Engineer: How does a nanobody grip a surface where greasy helix and strand side chains lie among charged ones? That is the problem at this site on prefoldin subunit 2, from Eumetazoa.

The target sequence is: MAAKGKGKTQEQIVAGFQELRQQQRAVAGKISELNGDLKEHEIVIDTLKETESSRKCFRMVGGVLVEHTVEGVLPALINHKEQDKVYIKHIHNIGKGLLF

The starting binder is: QVQLQESGGGLVMTGGSLRLSCAVSGRTSSIKAVAWFRQAPGKEREFVSGMRWGSSDAYSADSVKDRFTISRDKTKNTVYLQMNSLKPEDTAVYYCAATNVDDKFGVWTAELFDYWGQGTQVTVSS

In silico complex, binder last:
Amino acid sequence: MAAKGKGKTQEQIVAGFQELRQQQRAVAGKISELNGDLKEHEIVIDTLKETESSRKCFRMVGGVLVEHTVEGVLPALINHKEQDKVYIKHIHNIGKGLLF
Amino acid sequence: QVQLQESGGGLVMTGGSLRLSCAVSGRTSSIKAVAWFRQAPGKEREFVSGMRWGSSDAYSADSVKDRFTISRDKTKNTVYLQMNSLKPEDTAVYYCAATNVDDKFGVWTAELFDYWGQGTQVTVSS
């Protein structure tokens, strides 16, 4: 009489490991994307810091292109970058949980 | 390694139309945005109209948004600026520019663009 097992099969154990690896790759990919965005933010901010403060520029805000000066827009961009850094730290902490 | 070449400038009467072309070549897969800027004598280079490369979302400065339309032929890697109802104030050298910067802030200013064409003169006579 063939034994009927209710424990995990080798196939189920492998599937569990594959799921965990998928989640780890997804988090790693998201962190990589967000760090790339931070690098782009820094390029824009550093460029504008070297630009004349009264220079006209245009910024997309909520689907509307709004005329600003560099000095007028720069504080909002810096604040946005700082908010993104906080978010990346949060995502990084989630990734640490998956490794353990 | 992006090259830009403008064409289509010239002399036109007030109220007339012109279409500028910008042929984009080289490493075009890295481009994030293309824009038209213009410079009149003694003035700074100013934003006219721009387009995100991936989405083809287009934006224009308020002074031209009802008269100028940016568009793209993706199969030819060519960007156009259709200029209607031209005014003497539109007289300038028009430049096509491209950037590899993926600006999620959505800021349009000449200092963010690394690749520039040679410029094409548009002269609007009264």
């Amino acid at each position: 009489m063939a034994a009927k097992g209710k424990g995990k099969t080798q196939e189920q154990i492998v599937a569990g490991f594959q799921e965990l690896r998928q989640q780890q790759r997804a988090v790693a990919g998201k962190i990589s994307e967000l760090n790339g965005d931070l690098k782009e933010h820094e390029i824009v901010i550093d460029t504008l810091k070297e630009t004349e403060s009264s220079r006209k520029c245009f910024r997309m805000v909520g689907g509307v292109l709004v005329e600003h000066t560099v000095e007028g827009v720069l504080p909002a961009l810096i604040n946005h970058k700082e908010q993104d850094k906080v978010y990346i730290k949060h995502i990084h902490n989630i990734g640490k949980g998956l490794l353990f | 390694q992006v090259q830009l070449q403008e064409s289509g400038g010239g002399l036109v009467m007030t109220g007339g139309s012109l279409r500028l072309s910008c042929a984009v070549s080289g490493r075009t897969s890295s481009i994030k945005a293309v824009a038209w800027f213009r410079q009149a004598p003694g003035k700074e280079r100013e934003f006219v109209s721009g387009m995100r490369w991936g989405s083809s979302d287009a934006y224009s400065a308020d002074s031209v948004k009802d008269r100028f339309t940016i568009s793209r032929d993706k199969t030819k890697n060519t960007v156009y600026l259709q200029m209607n109802s031209l005014k003497p104030e539109d007289t300038a050298v028009y430049y096509c520019a491209a950037t590899n910067v993926d600006d999620k802030f959505g800021v349009w200013t000449a200092e963010l663009f690394d690749y520039w064409g040679q410029g094409t003169q548009v002269t609007v006579s009264s």

Analyst: It has to cover the nonpolar patches without stranding charges, and the starting binder approaches them mainly through its CDR3 loop. All structures and binding effects here are computed predictions, not laboratory measurements. Numbering is sequential along each chain, with no antibody scheme.

Engineer: Binder Leu112 rests on target Val44 and Thr47. Could L112G boost binding?

Analyst: No, predicted binding drops sharply, and no reliable pose emerges. Glycine probably uncovers that helix patch and loosens the loop.

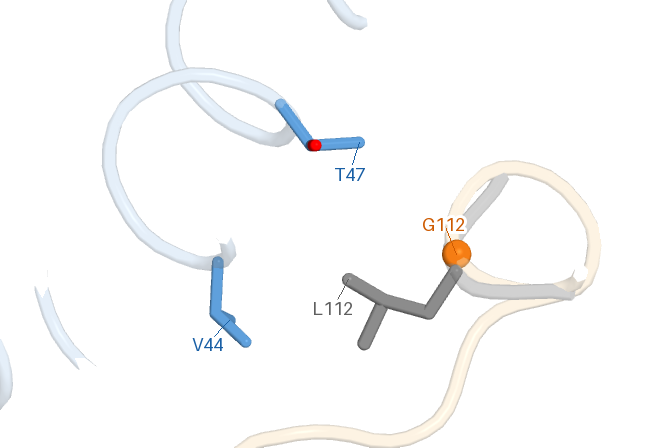
L112G beside target Val44 and Thr47, with the old side chain gray, the new one orange and target residues blue, as in all close-ups. The close-ups each come from a single predicted structure, whose polar contacts are dashed; the text follows the consensus of the predictions, so the two can differ.

Engineer: Binder Phe105 touches target His41, Val44, Ile45, Leu77 and His80, while binder Thr109 touches Cys57. Should I prioritize F105L+T109L?

Analyst: Yes, predicted binding rises, making this the current lead. Leu105 loses Ile45 but gains a backbone hydrogen bond to target Arg59, and Leu109 adds target Leu48. Either change could be responsible.

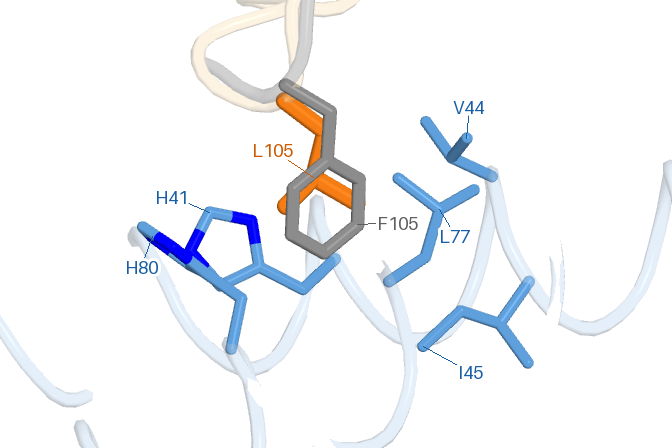
F105L among target His41, Val44, Ile45, Leu77 and His80.

Engineer: Binder Asp103 grazes target Val44, and Leu112 now covers Val44, Thr47 and Leu48. Which way does binding move with D103S+L112I?

Analyst: Downward, in the prediction. Ser103 gains a backbone hydrogen bond to target Glu40, but Ile112 keeps only Val44, and binder Leu105 and Leu109 also lose contacts. Isoleucine's earlier branch may fit poorly, though this step doesn't isolate it.

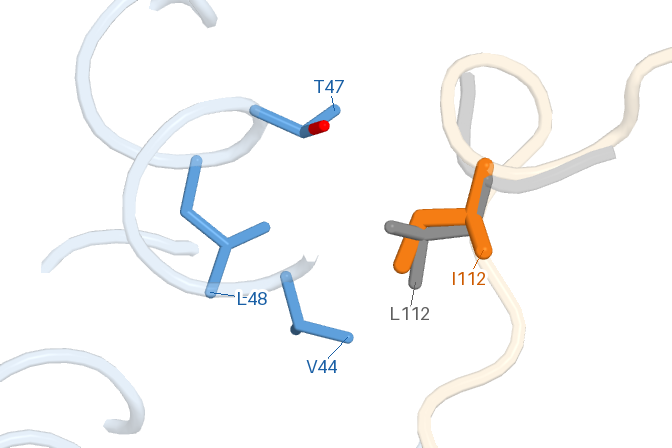
L112I near target Val44, Thr47 and Leu48.

Engineer: Binder Glu111 lies against target Thr51 and forms a salt bridge with Arg55. Could E111W strengthen binding?

Analyst: No, it is predicted to weaken binding greatly, leaving no dependable pose. A bulky, neutral ring presumably cannot replace the arginine's charge partner.

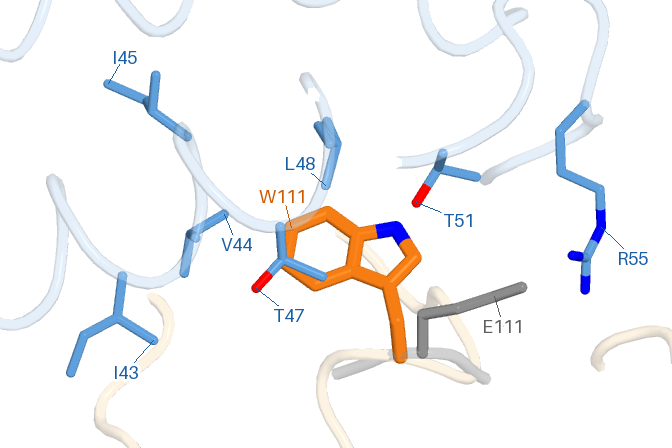
E111W laid onto the earlier pose, near target Thr47, Thr51 and Arg55.

Engineer: Binder Asp102 has a backbone hydrogen bond to target Glu40, Leu105 sits among His41, Val44, Leu77 and His80, and Leu112 covers its helix patch. Is D102E+L105V+L112F worth making?

Analyst: Deprioritize it; predicted binding falls steeply. The pose is too uncertain to read, and any of these changes could be the cause.

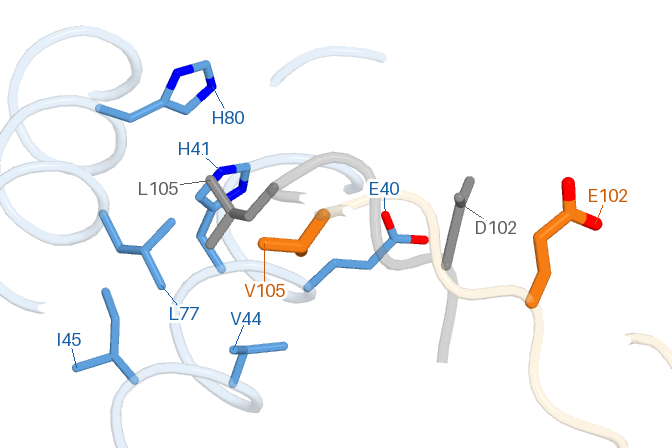
L105V and D102E around target Glu40, His41, Val44 and Leu77.

Engineer: Binder Tyr59 touches target Met60, Gly106 pairs with that residue's backbone, and Leu112 is as before. Where does Y59I+G106P+L112Y take binding?

Analyst: Far downward in the model, with no trustworthy placement. Proline lacks the amide hydrogen used in strand pairing, which makes it a suspect, but the other changes may contribute.

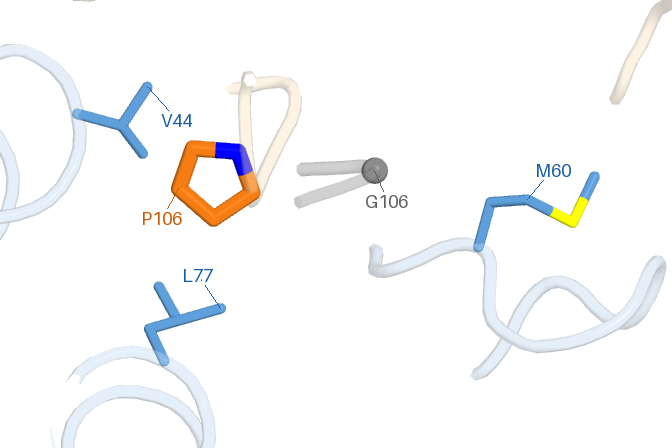
G106P laid onto the earlier pose, near target Val44, Met60 and Leu77.

Engineer: Binder Trp108 pairs backbone to backbone with target Phe58, and Glu111 meets Thr51 and Arg55. Could W108I+E111L improve binding?

Analyst: No, a large loss is predicted, without a settled pose. Removing the salt bridge again may be enough, so tryptophan's own importance remains unclear.

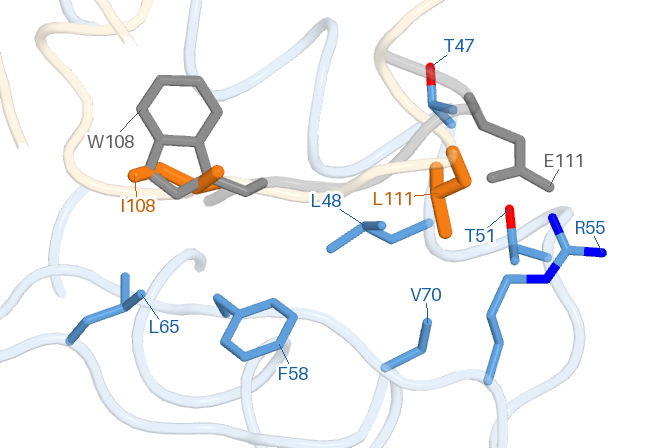
W108I and E111L near target Thr51, Arg55, Phe58 and Leu65.

Engineer: Binder Tyr59 leans on target Met60, and Lys104 forms a salt bridge with Asp37. Should I prioritize Y59F+K104R?

Analyst: No particular reason; predicted binding is about unchanged. Phe59 keeps Met60, while Arg104 switches to target Glu40 and touches Val44. Binder Asp102 loses its hydrogen bond, so gains and losses may cancel.

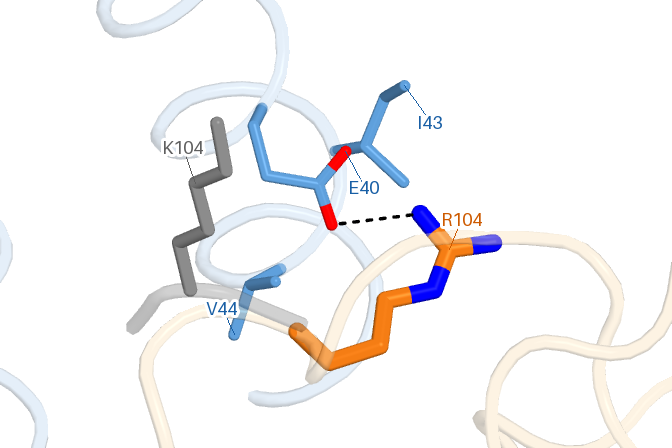
K104R near target Glu40, Ile43 and Val44, with the old binder laid onto the new pose.

Engineer: The current lead still has that backbone bond between its Asp102 and target Glu40. Which direction does D102P move binding?

Analyst: Downward, by the prediction. Pro102 touches Glu40 without the hydrogen bond, plausibly because its ring removes the amide hydrogen and constrains the loop.

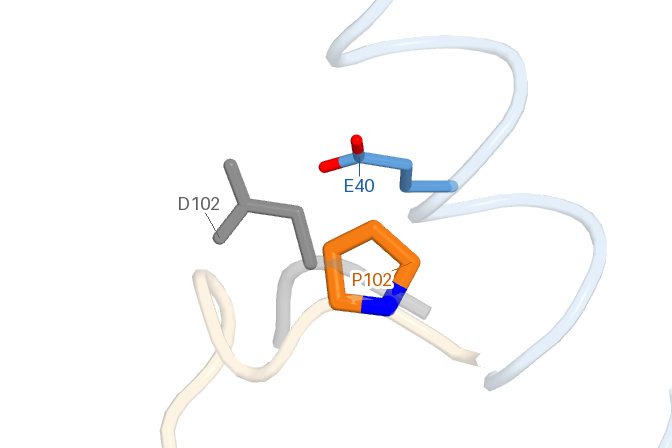
D102P beside target Glu40.

Engineer: Binder Lys104 both lies against target Asp37 and pairs with its charge. Could K104I boost binding?

Analyst: No, it is expected to cut binding severely, and no credible pose remains. Since arginine was tolerated, this acidic stretch seems to want a positive partner.

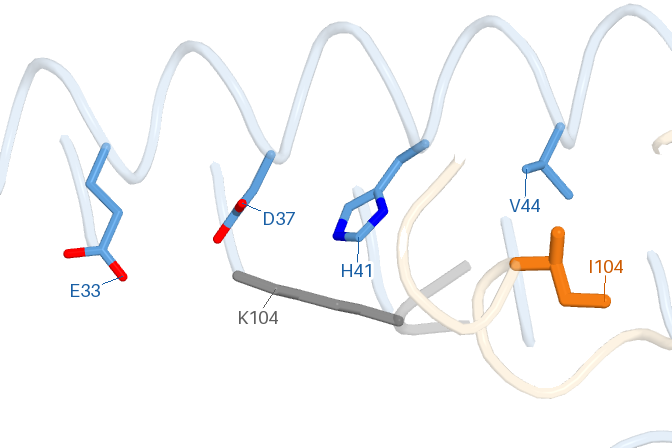
K104I laid onto the earlier pose, near target Glu33, Asp37, His41 and Val44.

Engineer: Binder Leu109 contacts target Leu48 and Cys57. Does L109I deserve priority?

Analyst: Yes, modelled binding rises, and it becomes the current lead. Ile109 keeps both contacts and adds target Arg55. Branching nearer the backbone probably fits this junction of helix and strand more snugly.

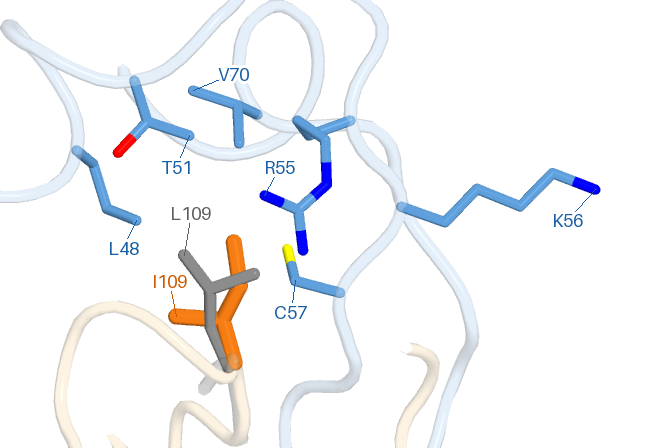
L109I among target Leu48, Arg55 and Cys57.

Engineer: Binder Val101 only brushes target Glu40, Ile43 and Val44. Which way does V101L move binding?

Analyst: Upward, in the prediction, so it joins the current lead. Leu101 settles against those same residues, its extra length apparently closing a gap.

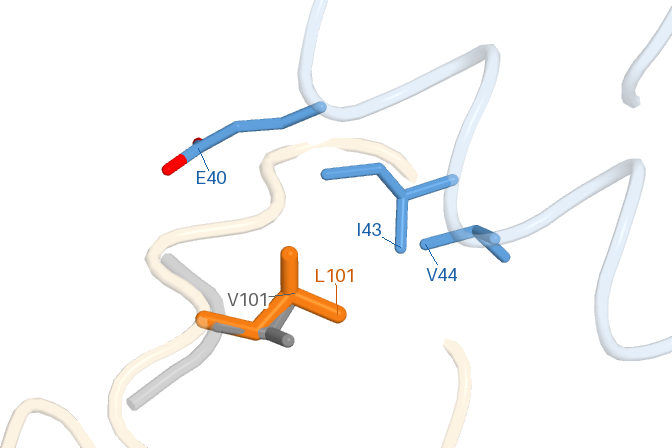
V101L against target Glu40, Ile43 and Val44.

Engineer: Binder Ala33, in CDR1, has no lasting target contact. Could A33V help binding?

Analyst: No, it is predicted to reduce binding. Val33 makes no lasting contact either, so the contacts don't explain the loss.

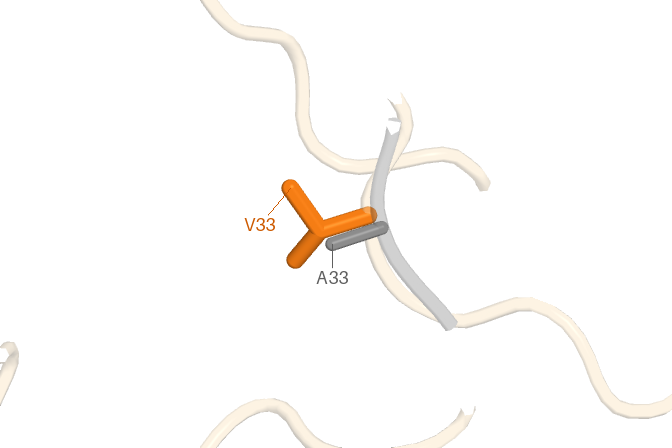
A33V, with no target residue close enough to draw.

Engineer: Binder Leu101 covers target Glu40, Ile43 and Val44, Asp103 now touches Val44 and hydrogen-bonds to His41, and Leu105 holds its pocket and Arg59 bond. Should I prioritize L101I+D103N+L105F?

Analyst: No, predicted binding falls a long way. Ile101 scarcely reaches the helix, Asn103 disengages, and Phe105 loses Val44 and the Arg59 bond. Binder Lys104 also loses a salt bridge with target Glu33. The damage looks shared.

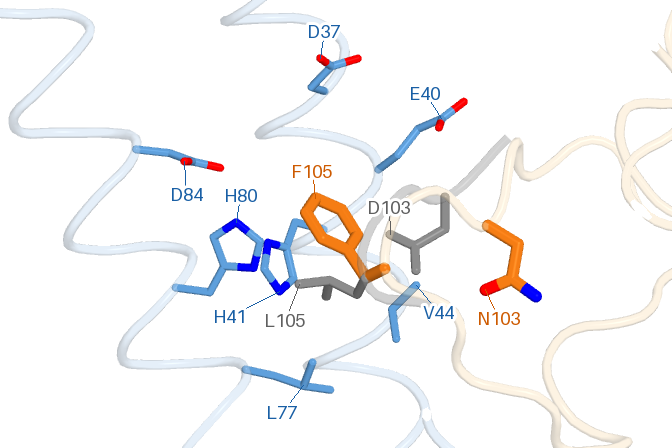
L105F and D103N near target Glu40, His41, Val44, Leu77 and His80.

Engineer: Binder Asp102 bonds to target Glu40, Lys104 pairs with Glu33 and Asp37, and Ala110 skims Arg55. Where does binding go with D102E+K104T+A110Y?

Analyst: Steeply downward in the model, with the pose unresolved. Losing the positive charge at 104 fits the earlier isoleucine result, though it isn't isolated here.

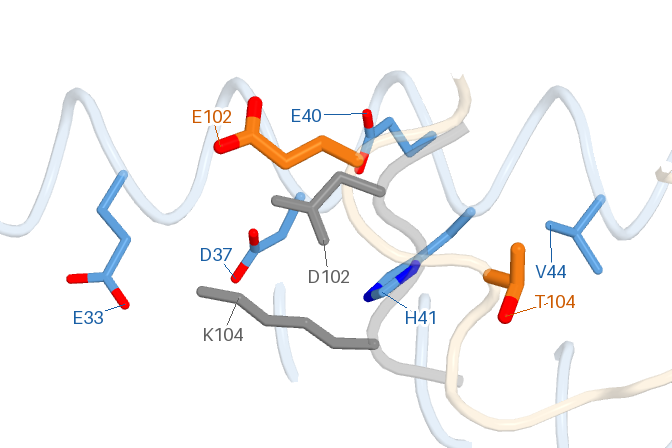
K104T and D102E laid onto the earlier pose, near target Glu33, Asp37 and Glu40.

Engineer: Binder Tyr59 touches target Met60, while binder Arg52 and Asp114 have no persistent contacts. Could R52Y+Y59L+D114S boost binding?

Analyst: Yes, it is predicted to, and this becomes the current lead. Leu59 covers target Met60 and Leu65, Tyr52 grazes Met60, and Ser114 stays clear. Binder Leu105 gains target Ile45, while Glu111 loses Thr51. Better nonpolar coverage may explain it, but no single change can take the credit.

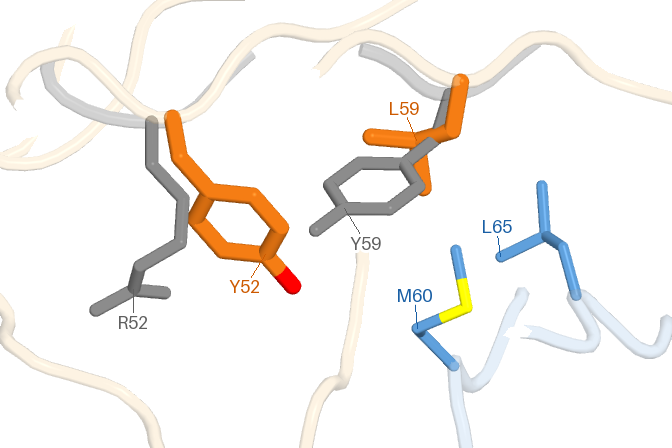
Y59L and R52Y near target Met60 and Leu65.

Engineer: Binder Leu105 now spans target His41, Val44, Ile45, Leu77 and His80 and bonds to Arg59. Ile109 touches Leu48, Arg55 and Cys57. Should L105V+I109L be a priority?

Analyst: No, expected binding falls. Val105 picks up Glu40 but loses Ile45, His80 and the hydrogen bond, and Leu109 keeps only Cys57. Valine seems too short, and leucine was already the less favored choice at 109.

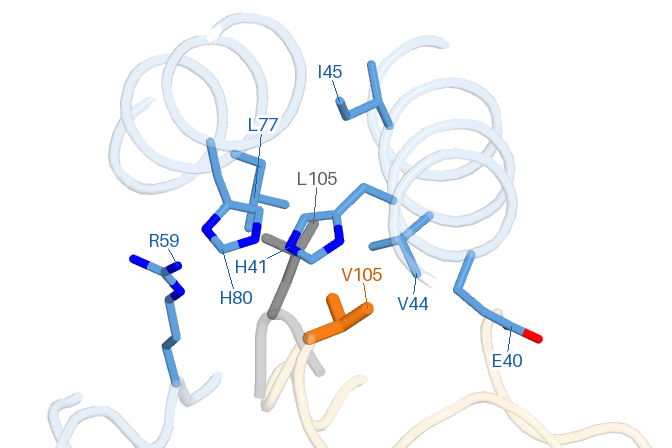
L105V among target Glu40, His41, Val44, Ile45, Arg59, Leu77 and His80.

Engineer: Binder Leu101 covers target Glu40, Ile43 and Val44, Asp102 now just grazes Glu40, and Leu105 fills its pocket. Which way does L101F+D102E+L105I move binding?

Analyst: Far downward, according to the prediction. Phe101 loses Glu40, and Ile105 retains only His41 and Val44. Glu102 makes a backbone hydrogen bond to Glu40 but brings like charges together. Repulsion and poorer packing may both contribute.

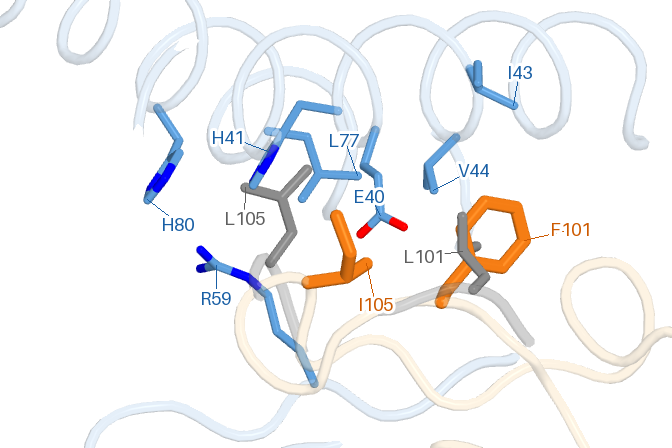
L105I and L101F near target Glu40, His41, Ile43, Val44 and Leu77.

Engineer: Binder Asp102 lightly touches target Glu40, and Asp103 rests on Val44. Could D102R+D103N boost binding?

Analyst: No, predicted binding stays about level. Arg102 forms a salt bridge with target Asp37, and both new residues make backbone hydrogen bonds to Glu40. However, binder Leu101 loses Ile43 and Leu105 loses Ile45, perhaps offsetting those gains.

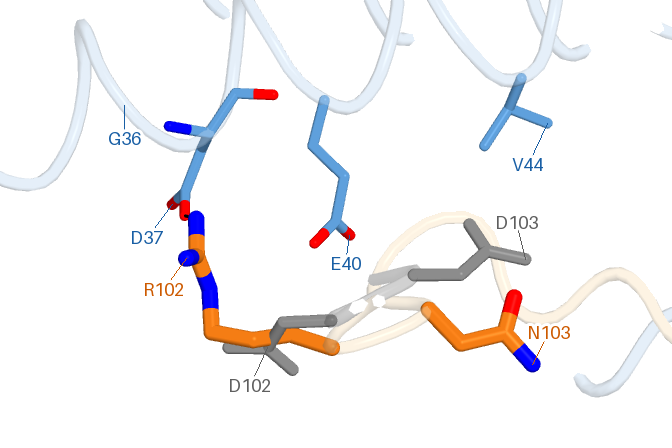
D102R and D103N near target Asp37, Glu40 and Val44.

Engineer: Which design comes out best overall?

Analyst: The current lead, carrying R52Y+Y59L+V101L+F105L+T109I+D114S. It has a confidently modelled interface and is predicted to bind far better than the start.

Its sequence is: QVQLQESGGGLVMTGGSLRLSCAVSGRTSSIKAVAWFRQAPGKEREFVSGMYWGSSDALSADSVKDRFTISRDKTKNTVYLQMNSLKPEDTAVYYCAATNLDDKLGVWIAELFSYWGQGTQVTVSS

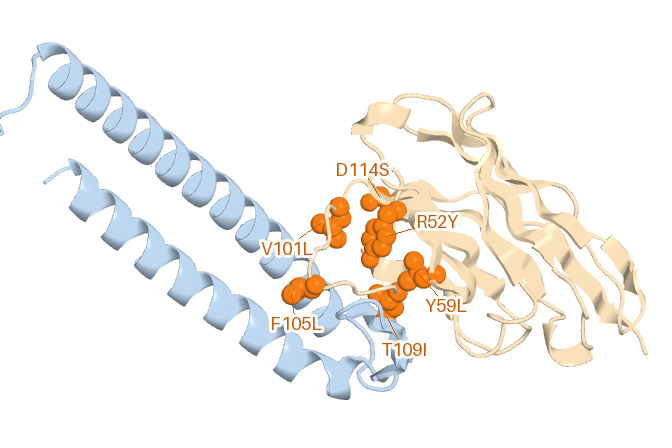
The final complex, with the target pale blue, the binder pale orange and side chains that differ from the start as orange spheres.

Engineer: So what does this target want from a binder?

Analyst: The predictions favor closely fitted aliphatic side chains. Binder Leu101, Leu105 and Leu112 surround target Val44, with Leu105 reaching Leu77 and His80, and Ile109 fits between Leu48 and Cys57. Leucine at 59 suits target Met60 and Leu65, although its support, like that for Leu105, comes from combined changes.

Binder Gly106 and Trp108 pair with the target strand through their backbones, and framework Phe47 rests on target Phe58. At the edges, the predictions favor a positive side chain at binder 104 for the acidic stretch around target Asp37, and glutamate at 111 for target Arg55.

They argue against removing either charge, stripping the side chain from 112, putting proline where the backbone hydrogen-bonds, or enlarging binder Ala33 to valine. Even similar nonpolar residues are not interchangeable here, and extra polar contacts bring no predicted gain when packing is lost along the way.